# Shaping a minibinder against the wheat inhibitor WSCI

The target is WSCI, a subtilisin-chymotrypsin inhibitor from the wheat group, Triticinae. Its site consists of strands and adjoining loops, with hydrophobic side chains alongside several arginines.

Target sequence: MSSVVKKPLGGNTDTGDHHNQKTEWPELVGKSVEEAKKVILQDKSEAQIVVLPVGTIVTMEYRIDRVRLFVDSLDKIAQVPRVG

Starting binder, 94 residues: QHLSYRERYIRELERFIRIFERELERARGDRRLRRVYRRIIERLREELREAEESEEDEPPQGFEMPLSKDEKRRLKEFLRRHPSEEFSRNFRIQ

A model of the two together, with the target as the first chain:
């Protein structure tokens, strides 16, 4: 029972799964889309993966289930994949 | 007010179209940038039609549209010289 917090009163408790869920995959930069999808789905089975070329205009809303993959012209991961 | 996911997405797309219509007016005198904005508006209108015709009420994946290297450069340069708070609150160019 080491998760007891002495000061949860009136404040928000940590209700997110931040400790239990990976939100970025820096190790996937340079990998193929297929490999990236496999790794992401193993770490986050509910992931909604969207593959986009670098230079895509995107909306700023945050989606906890979405992982956008920005790829170069060779379909390699060009930016760190992140939940969002 | 309680709206379905589909109804909220439709309203959001309508709002995005208005944002880009305003950007189109701000870009008078830049024919190539206006073409970029028209392409974005056309894609938003297509997405709107698809949302209106959908029978499913599931969260959408958001709006995304690829830009060419030249389109990206021109849009970024314009927004740097003529900042839009409304644009920056709603969109990012990756």
């Amino acid at each position: 029972m080491s998760s007891v917090v002495k000061k949860p009163l009136g404040g928000n408790t940590d209700t997110g799964d931040h400790h239990n869920q990976k939100t970025e995959w820096p190790e996937l930069v340079g990998k193929s889309v297929e490999e990236a999808k496999k790794v992401i789905l193993q770490d986050k089975s509910e992931a909604q993966i969207v593959v986009l070329p670098v230079g895509t205009i995107v909306t700023m809303e945050y989606r906890i289930d979405r992982v956008r993959l920005f790829v170069d012209s060779l379909d390699k991961i060009a930016q760190v994949p992140r939940v969002g | 007010q309680h709206l379905s996911y589909r109804e909220r997405y439709i309203r959001e797309l309508e709002r995005f179209i208005r944002i880009f219509e305003r950007e189109l007016e701000r870009a008078r005198g830049d024919r190539r940038l206006r073409r970029v904005y028209r392409r974005i508006i056309e894609r938003l209108r297509e997405e709107l039609r698809e949302a209106e015709e959908s029978e499913e009420d599931e969260p959408p994946q958001g709006f995304e549209m690829p830009l060419s290297k030249d389109e990206k450069r021109r849009l970024k340069e314009f927004l740097r010289r003529h900042p839009s708070e409304e644009f920056s609150r709603n969109f990012r160019i990756q």

All structures here are computed, and each binding change is a model's estimate, never a measurement. Every trial makes replacements in the baseline, the best binder so far.

## The strands and the first helix

Trial 1. What happens with F16W, E64A and F91K?

Result: Predicted affinity decreases sharply, and no reliable pose emerges. Binder Glu64 had formed salt bridges with target Arg66 and Arg68, while both phenylalanines touched target Thr59, with Phe91 also meeting target Ile57. Losing the acid or burying a lysine could each be costly.

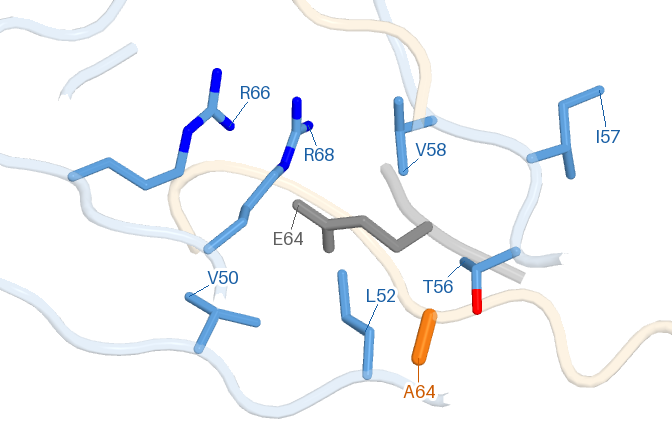
E64A laid onto the earlier pose near target Arg66 and Arg68, with the old side chain gray, the new one orange and target residues blue. Here and below, any dashes link polar atoms that lie close in one sampled model; the discussion ignores those that don't recur across predictions.

Trial 2. How does the binder respond to Y9W and Q61D?

Result: There is a large decrease in predicted affinity. Binder Tyr9 had no lasting target contact, while Gln61 rested on target Val50 and made a backbone hydrogen bond to target Arg66. The variant cannot be placed confidently, leaving the cause unclear.

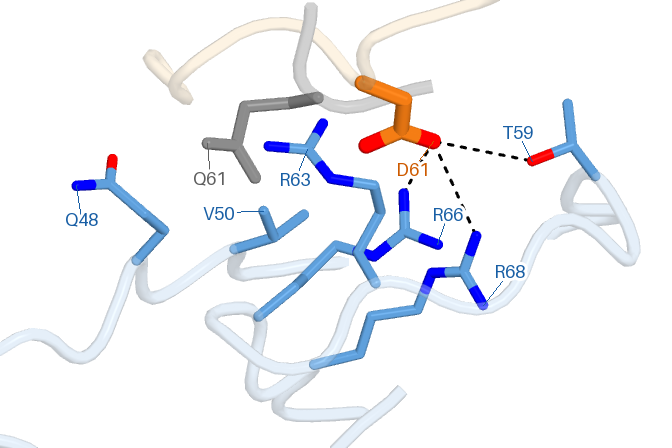
Q61D beside target Val50, Arg63 and Arg66.

Trial 3. What about L67K with I93L?

Result: Predicted affinity falls steeply, with no dependable pose. Both original side chains lay against target Ile57, and a charged lysine is plausibly a poor partner for that hydrocarbon surface.

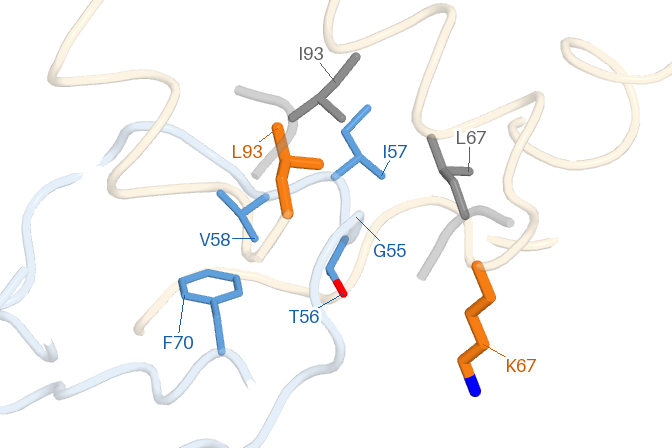
L67K and I93L laid onto the earlier pose, around target Gly55 and Ile57.

## The loops beside the strands

Trial 4. What do P60Y and E64N do?

Result: Predicted affinity is about unchanged, so the baseline stays. Binder Tyr60 keeps the backbone hydrogen bond to target Arg63. Binder Asn64 still touches target Leu52 and Val58 but loses the salt bridges, which suggests that they are dispensable in this pairing.

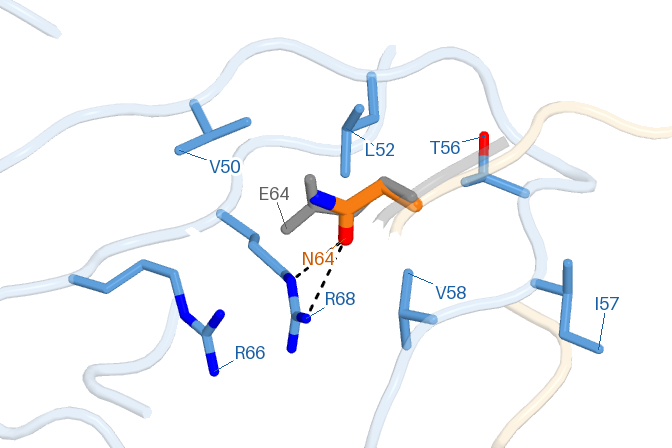
E64N among target Leu52, Val58, Arg66 and Arg68.

Trial 5. How does G62Q fare alongside I93L?

Result: Predicted affinity holds level, and neither replacement is kept. Binder Gln62 gains a hydrogen bond to target Arg66, and Leu93 maintains contact with target Ile57. Lost packing at binder Phe20 and lost backbone bonds at binder Gln61 and Phe63 may offset the gain.

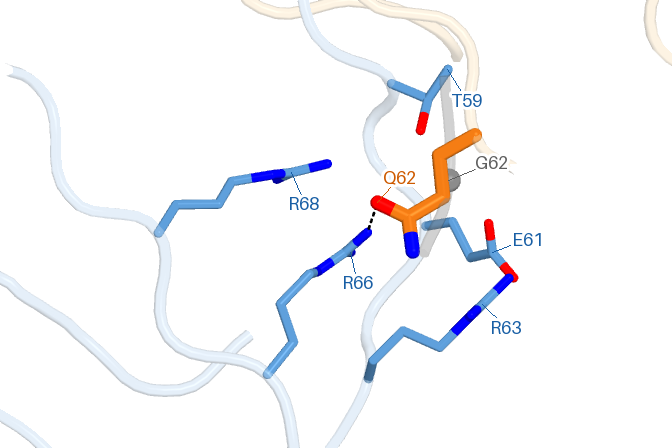
G62Q near target Thr59, Glu61 and Arg66.

Trial 6. What follows from L67H, S88L and Q94N?

Result: Predicted affinity decreases greatly, and the pose is uncertain. Binder Leu67 had covered target Ile57, binder Gln94 lay against target Phe70, and binder Ser88 only grazed target Met60. Both polar replacements of Leu67 accompany large losses, hinting that it should stay hydrophobic, though neither is tested alone.

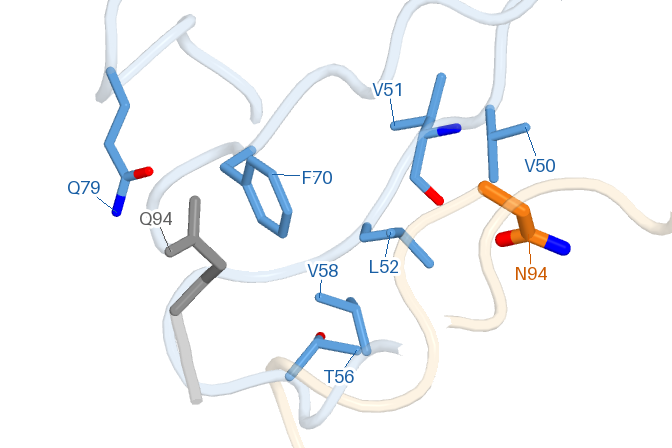
Q94N laid onto the earlier pose, near target Thr56, Phe70 and Gln79.

Trial 7. Where do Q61M, R89N and F91Y lead?

Result: A steep drop in predicted affinity follows, without a trustworthy pose. Binder Phe91 had sat against target Ile57 and Thr59, where an added hydroxyl might fit poorly. Replacing binder Gln61, beside target Val50, or binder Arg89, at the edge of target Met60, could also contribute.

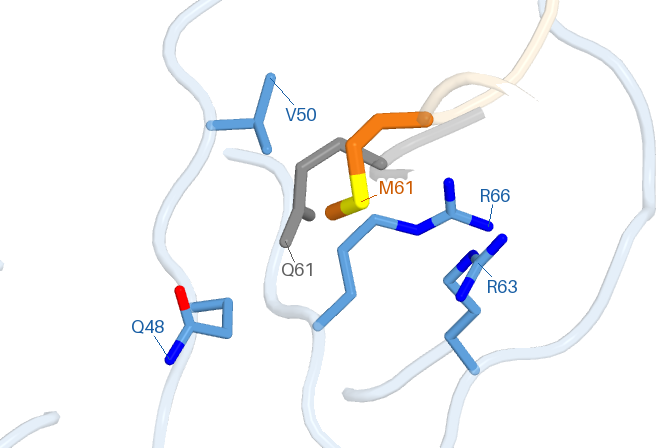
Q61M beside target Val50 and Arg66.

Trial 8. What is the effect of I40M, P59A and G62N?

Result: Predicted affinity decreases. The original residues touched the target lightly at most, and the variant has no settled placement, so contacts explain little. Replacing proline and glycine may alter the shape of the loop entering the binder's first strand.

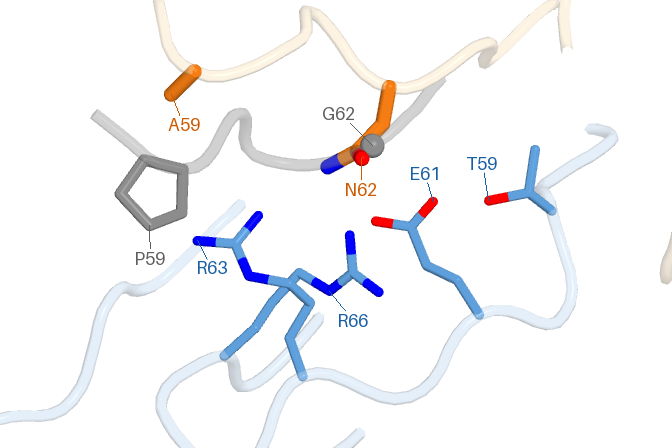
G62N and P59A near target Glu61, Arg63 and Arg66.

Trial 9. And P60S with E64L?

Result: Predicted affinity probably decreases, and the pose is unresolved. Leucine cannot reproduce binder Glu64's salt bridges, but neither could asparagine in trial 4. Any loss may instead reflect leucine's shape and lack of polarity, or a loop loosened by serine.

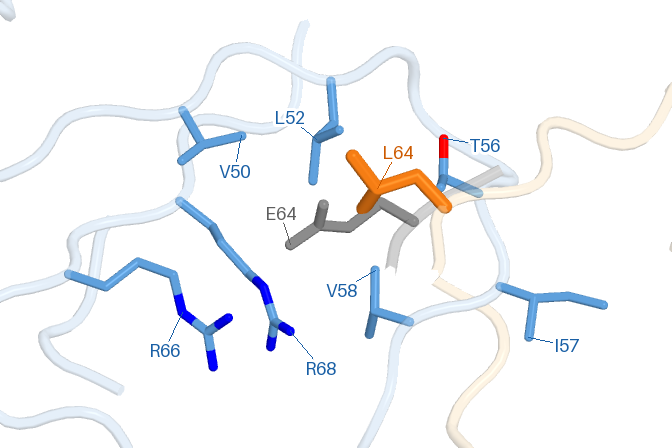
E64L among target Leu52, Val58 and Arg68.

## The first helix, the loop and the second strand

Trial 10. What happens when Y9W, F16Y and Q61D come together?

Result: Predicted affinity increases greatly, and all three replacements enter the baseline. Binder Trp9 makes no steady target contact, and Tyr16 rests on target Thr59 as phenylalanine did. Binder Asp61 keeps the backbone bond to target Arg66 but leaves target Val50.

Only F16Y separates this variant from trial 2, so it makes the difference in this background. Its hydroxyl may suit the polar surroundings of target Thr59, but the contacts do not explain so large a change.

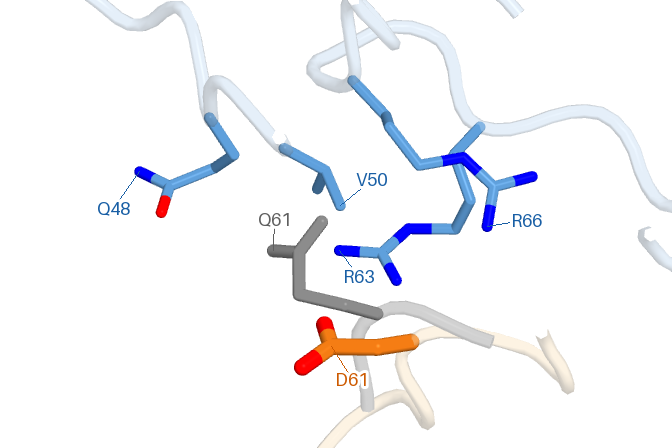
Q61D near target Gln48, Val50, Arg63 and Arg66.

Trial 11. How does this baseline take E64T, R92F and I93L?

Result: Predicted affinity goes down. Binder Phe92 adds packing on target Val58, and Leu93 adds contact with target Gly55. However, binder Thr64 lacks the salt bridges, and binder Gln94 loses its backbone pairing with target Thr56. The extra packing may not compensate for these combined losses.

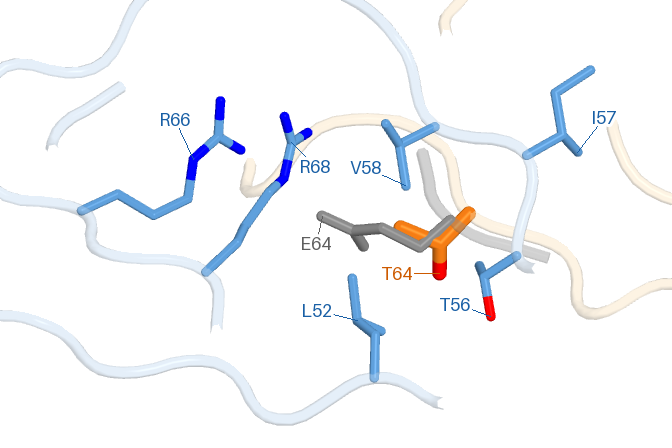
E64T facing target Leu52, Val58, Arg66 and Arg68.

Trial 12. What comes of P59Q and R92W?

Result: The pair brings a large decrease in predicted affinity and no credible pose. Binder Pro59 had only brushed target Arg63, whereas binder Arg92 paired with the backbone of target Val58 and lay along target Met60. A rigid indole may not fit where flexible arginine did.

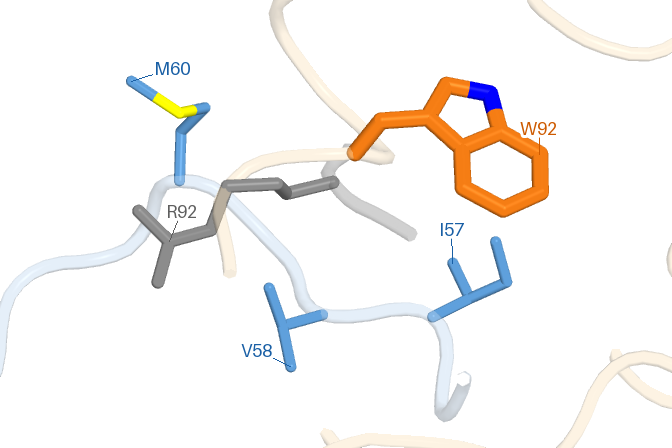
R92W beside target Ile57, Val58 and Met60.

Trial 13. What if G62Q is paired with N90V?

Result: Predicted affinity decreases sharply. Binder Gln62 trades glycine's backbone bond to target Glu61 for hydrogen bonds to target Arg66 and Arg68, while Val90 retains backbone pairing with target Met60. Binder Phe20 loses its packing, and binder Asp61 and Phe63 lose backbone bonds. Similar losses were tolerated in trial 5, so the valine or the changed baseline may matter.

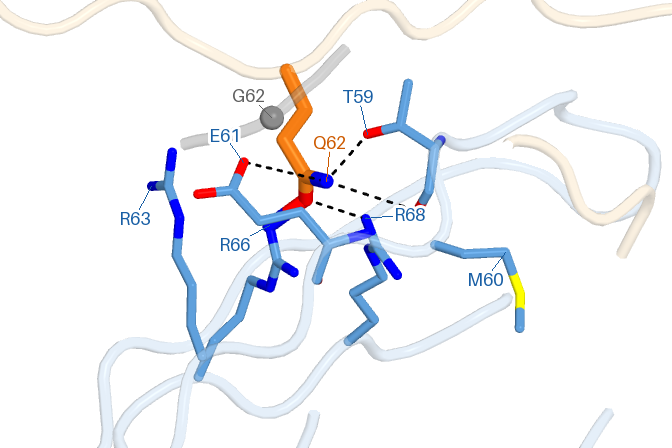
G62Q near target Glu61, Arg66 and Arg68.

## Around the first strand

Trial 14. What do F63W and K72A bring?

Result: Predicted affinity increases, and both replacements are carried forward. Binder Trp63 keeps its backbone bonds and adds packing against target Ile57 and Thr59, while Ala72 touches target Gly55 as lysine did. Binder Ile40 and Leu75 now reach target Ile57, as binder Phe87 and Ile93 leave it. The larger ring may fill this space better, or removing the long, charged lysine may help.

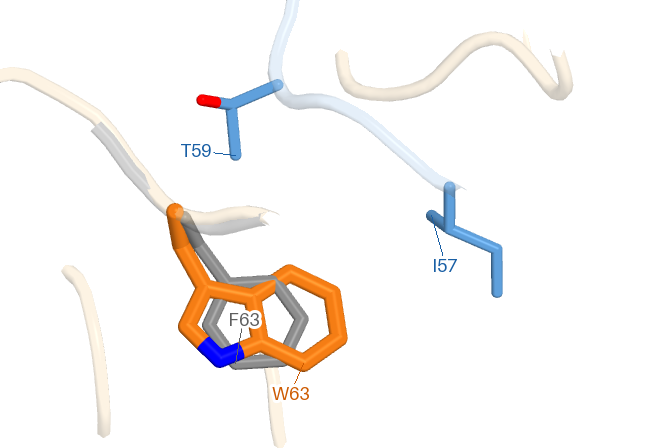
F63W against target Ile57 and Thr59.

Trial 15. How do P59E, W63F and M65L compare with the baseline?

Result: Predicted affinity barely moves, and the baseline stands. Binder Glu59 gains a salt bridge with target Arg63, binder Phe63 gives up the tryptophan's packing, and Leu65 preserves backbone pairing with target Ile57. These effects may cancel, or each may be small.

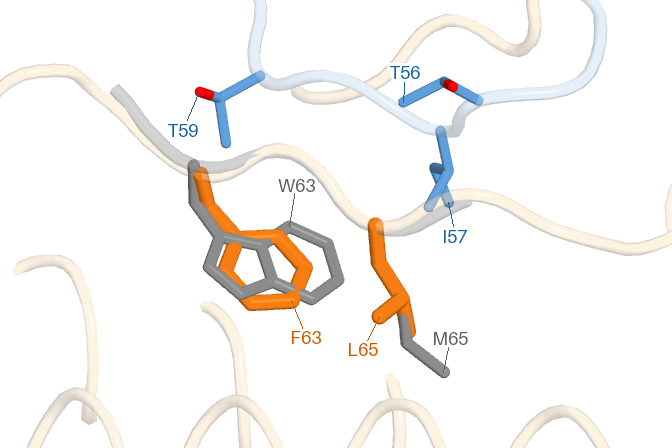
W63F and M65L along target Thr56, Ile57 and Thr59.

Trial 16. What about just P59E and M65L?

Result: Again predicted affinity is essentially unchanged, and neither is kept. The salt bridge to target Arg63 and the backbone pairing with target Ile57 appear as in trial 15. These two variants differ only at binder position 63, which cautions against crediting tryptophan alone for trial 14.

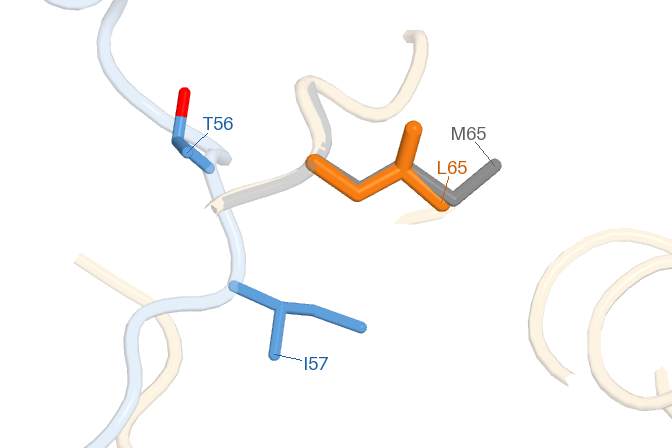
M65L beside target Thr56 and Ile57.

Trial 17. What changes with M65H, F91L and Q94Y?

Result: Predicted affinity decreases. Binder His65 and Leu91 retain their predecessors' contacts, while Tyr94 gains packing on target Val58 but loses the backbone bond to target Gln79. Binder Ile40 and Leu75 leave target Ile57 as Ile93 returns to it. That same shift was tolerated in trial 15, so it is unlikely to be the whole cause.

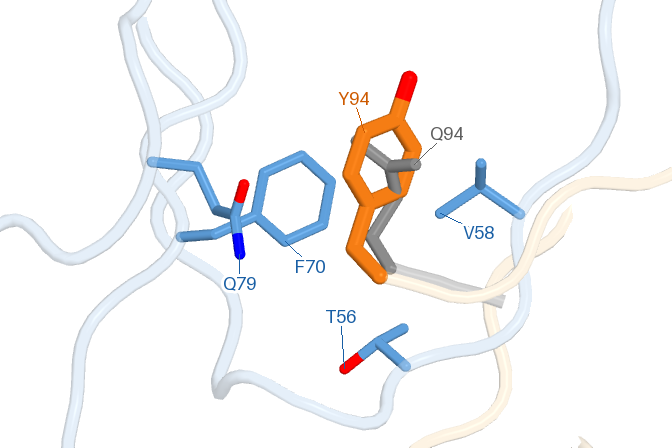
Q94Y among target Thr56, Val58, Phe70 and Gln79.

Trial 18. How do E12R, P59E and W63F fare?

Result: Predicted affinity stays about the same, leaving the baseline in place. Binder Arg12 and Glu59 form new salt bridges with target Glu61 and Arg63, respectively, and binder Tyr16 gains a hydrogen bond to target Glu61. Binder positions 40, 63 and 75 lose contact with target Ile57. The charge pairs may merely offset this, or add little because water competes for them.

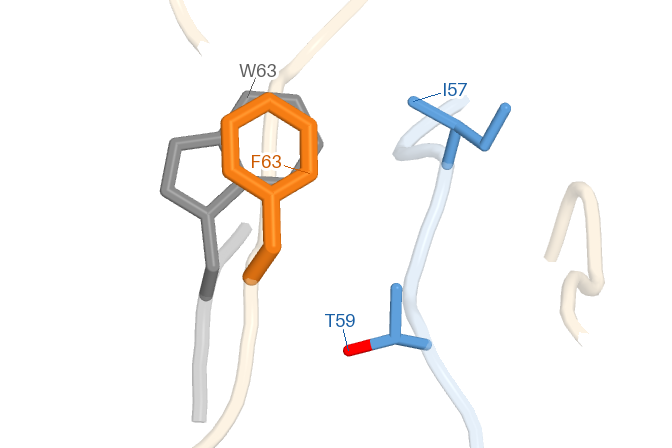
W63F next to target Ile57 and Thr59.

## The interface as a whole

The best design is that of trial 14. It carries Y9W, F16Y, Q61D, F63W and K72A, with a confidently modelled interface and far higher predicted affinity than the start.

Final sequence: QHLSYRERWIRELERYIRIFERELERARGDRRLRRVYRRIIERLREELREAEESEEDEPPDGWEMPLSKDEARRLKEFLRRHPSEEFSRNFRIQ

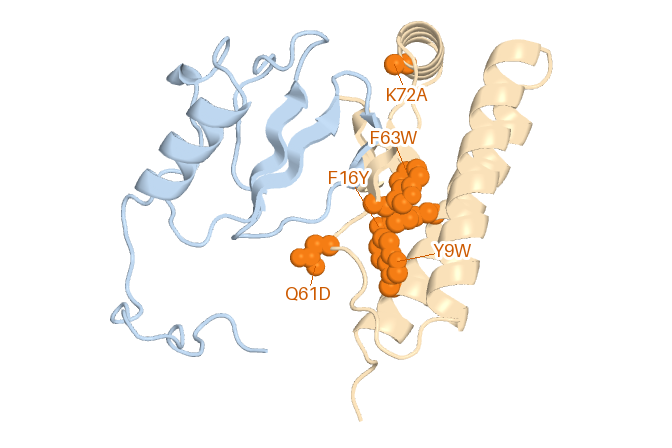
The final complex, with the target pale blue, the binder pale orange and the side chains that differ from the start as orange spheres.

What, then, does WSCI want from a binder? The predictions favor backbone pairing along target Gly55 to Met60, supplied by binder positions 63, 65 and 67 and by 90, 92 and 94. They also favor a hydrophobic enclosure for target Ile57, built from binder Phe20, Ile40, Trp63, Leu67, Leu75 and Phe91.

The clearest side-chain preference in the binder is tyrosine at 16, against target Thr59, in the company of Trp9 and Asp61. With alanine at 72, either tryptophan or phenylalanine appears to serve at 63. Binder Glu64 complements target Arg66 and Arg68, although asparagine is tolerated in one pairing. Binder Arg92 and Gln94 offer long, flexible side chains to target Met60 and Phe70, respectively.

The predictions discourage polar residues at binder position 67, aromatic rings at 92, and replacement of Phe91 or Gln94, though all these warnings come from combined replacements. Extra salt bridges at the rim bring no clear predicted gain, so the paired backbones and the hydrophobic packing around them come first.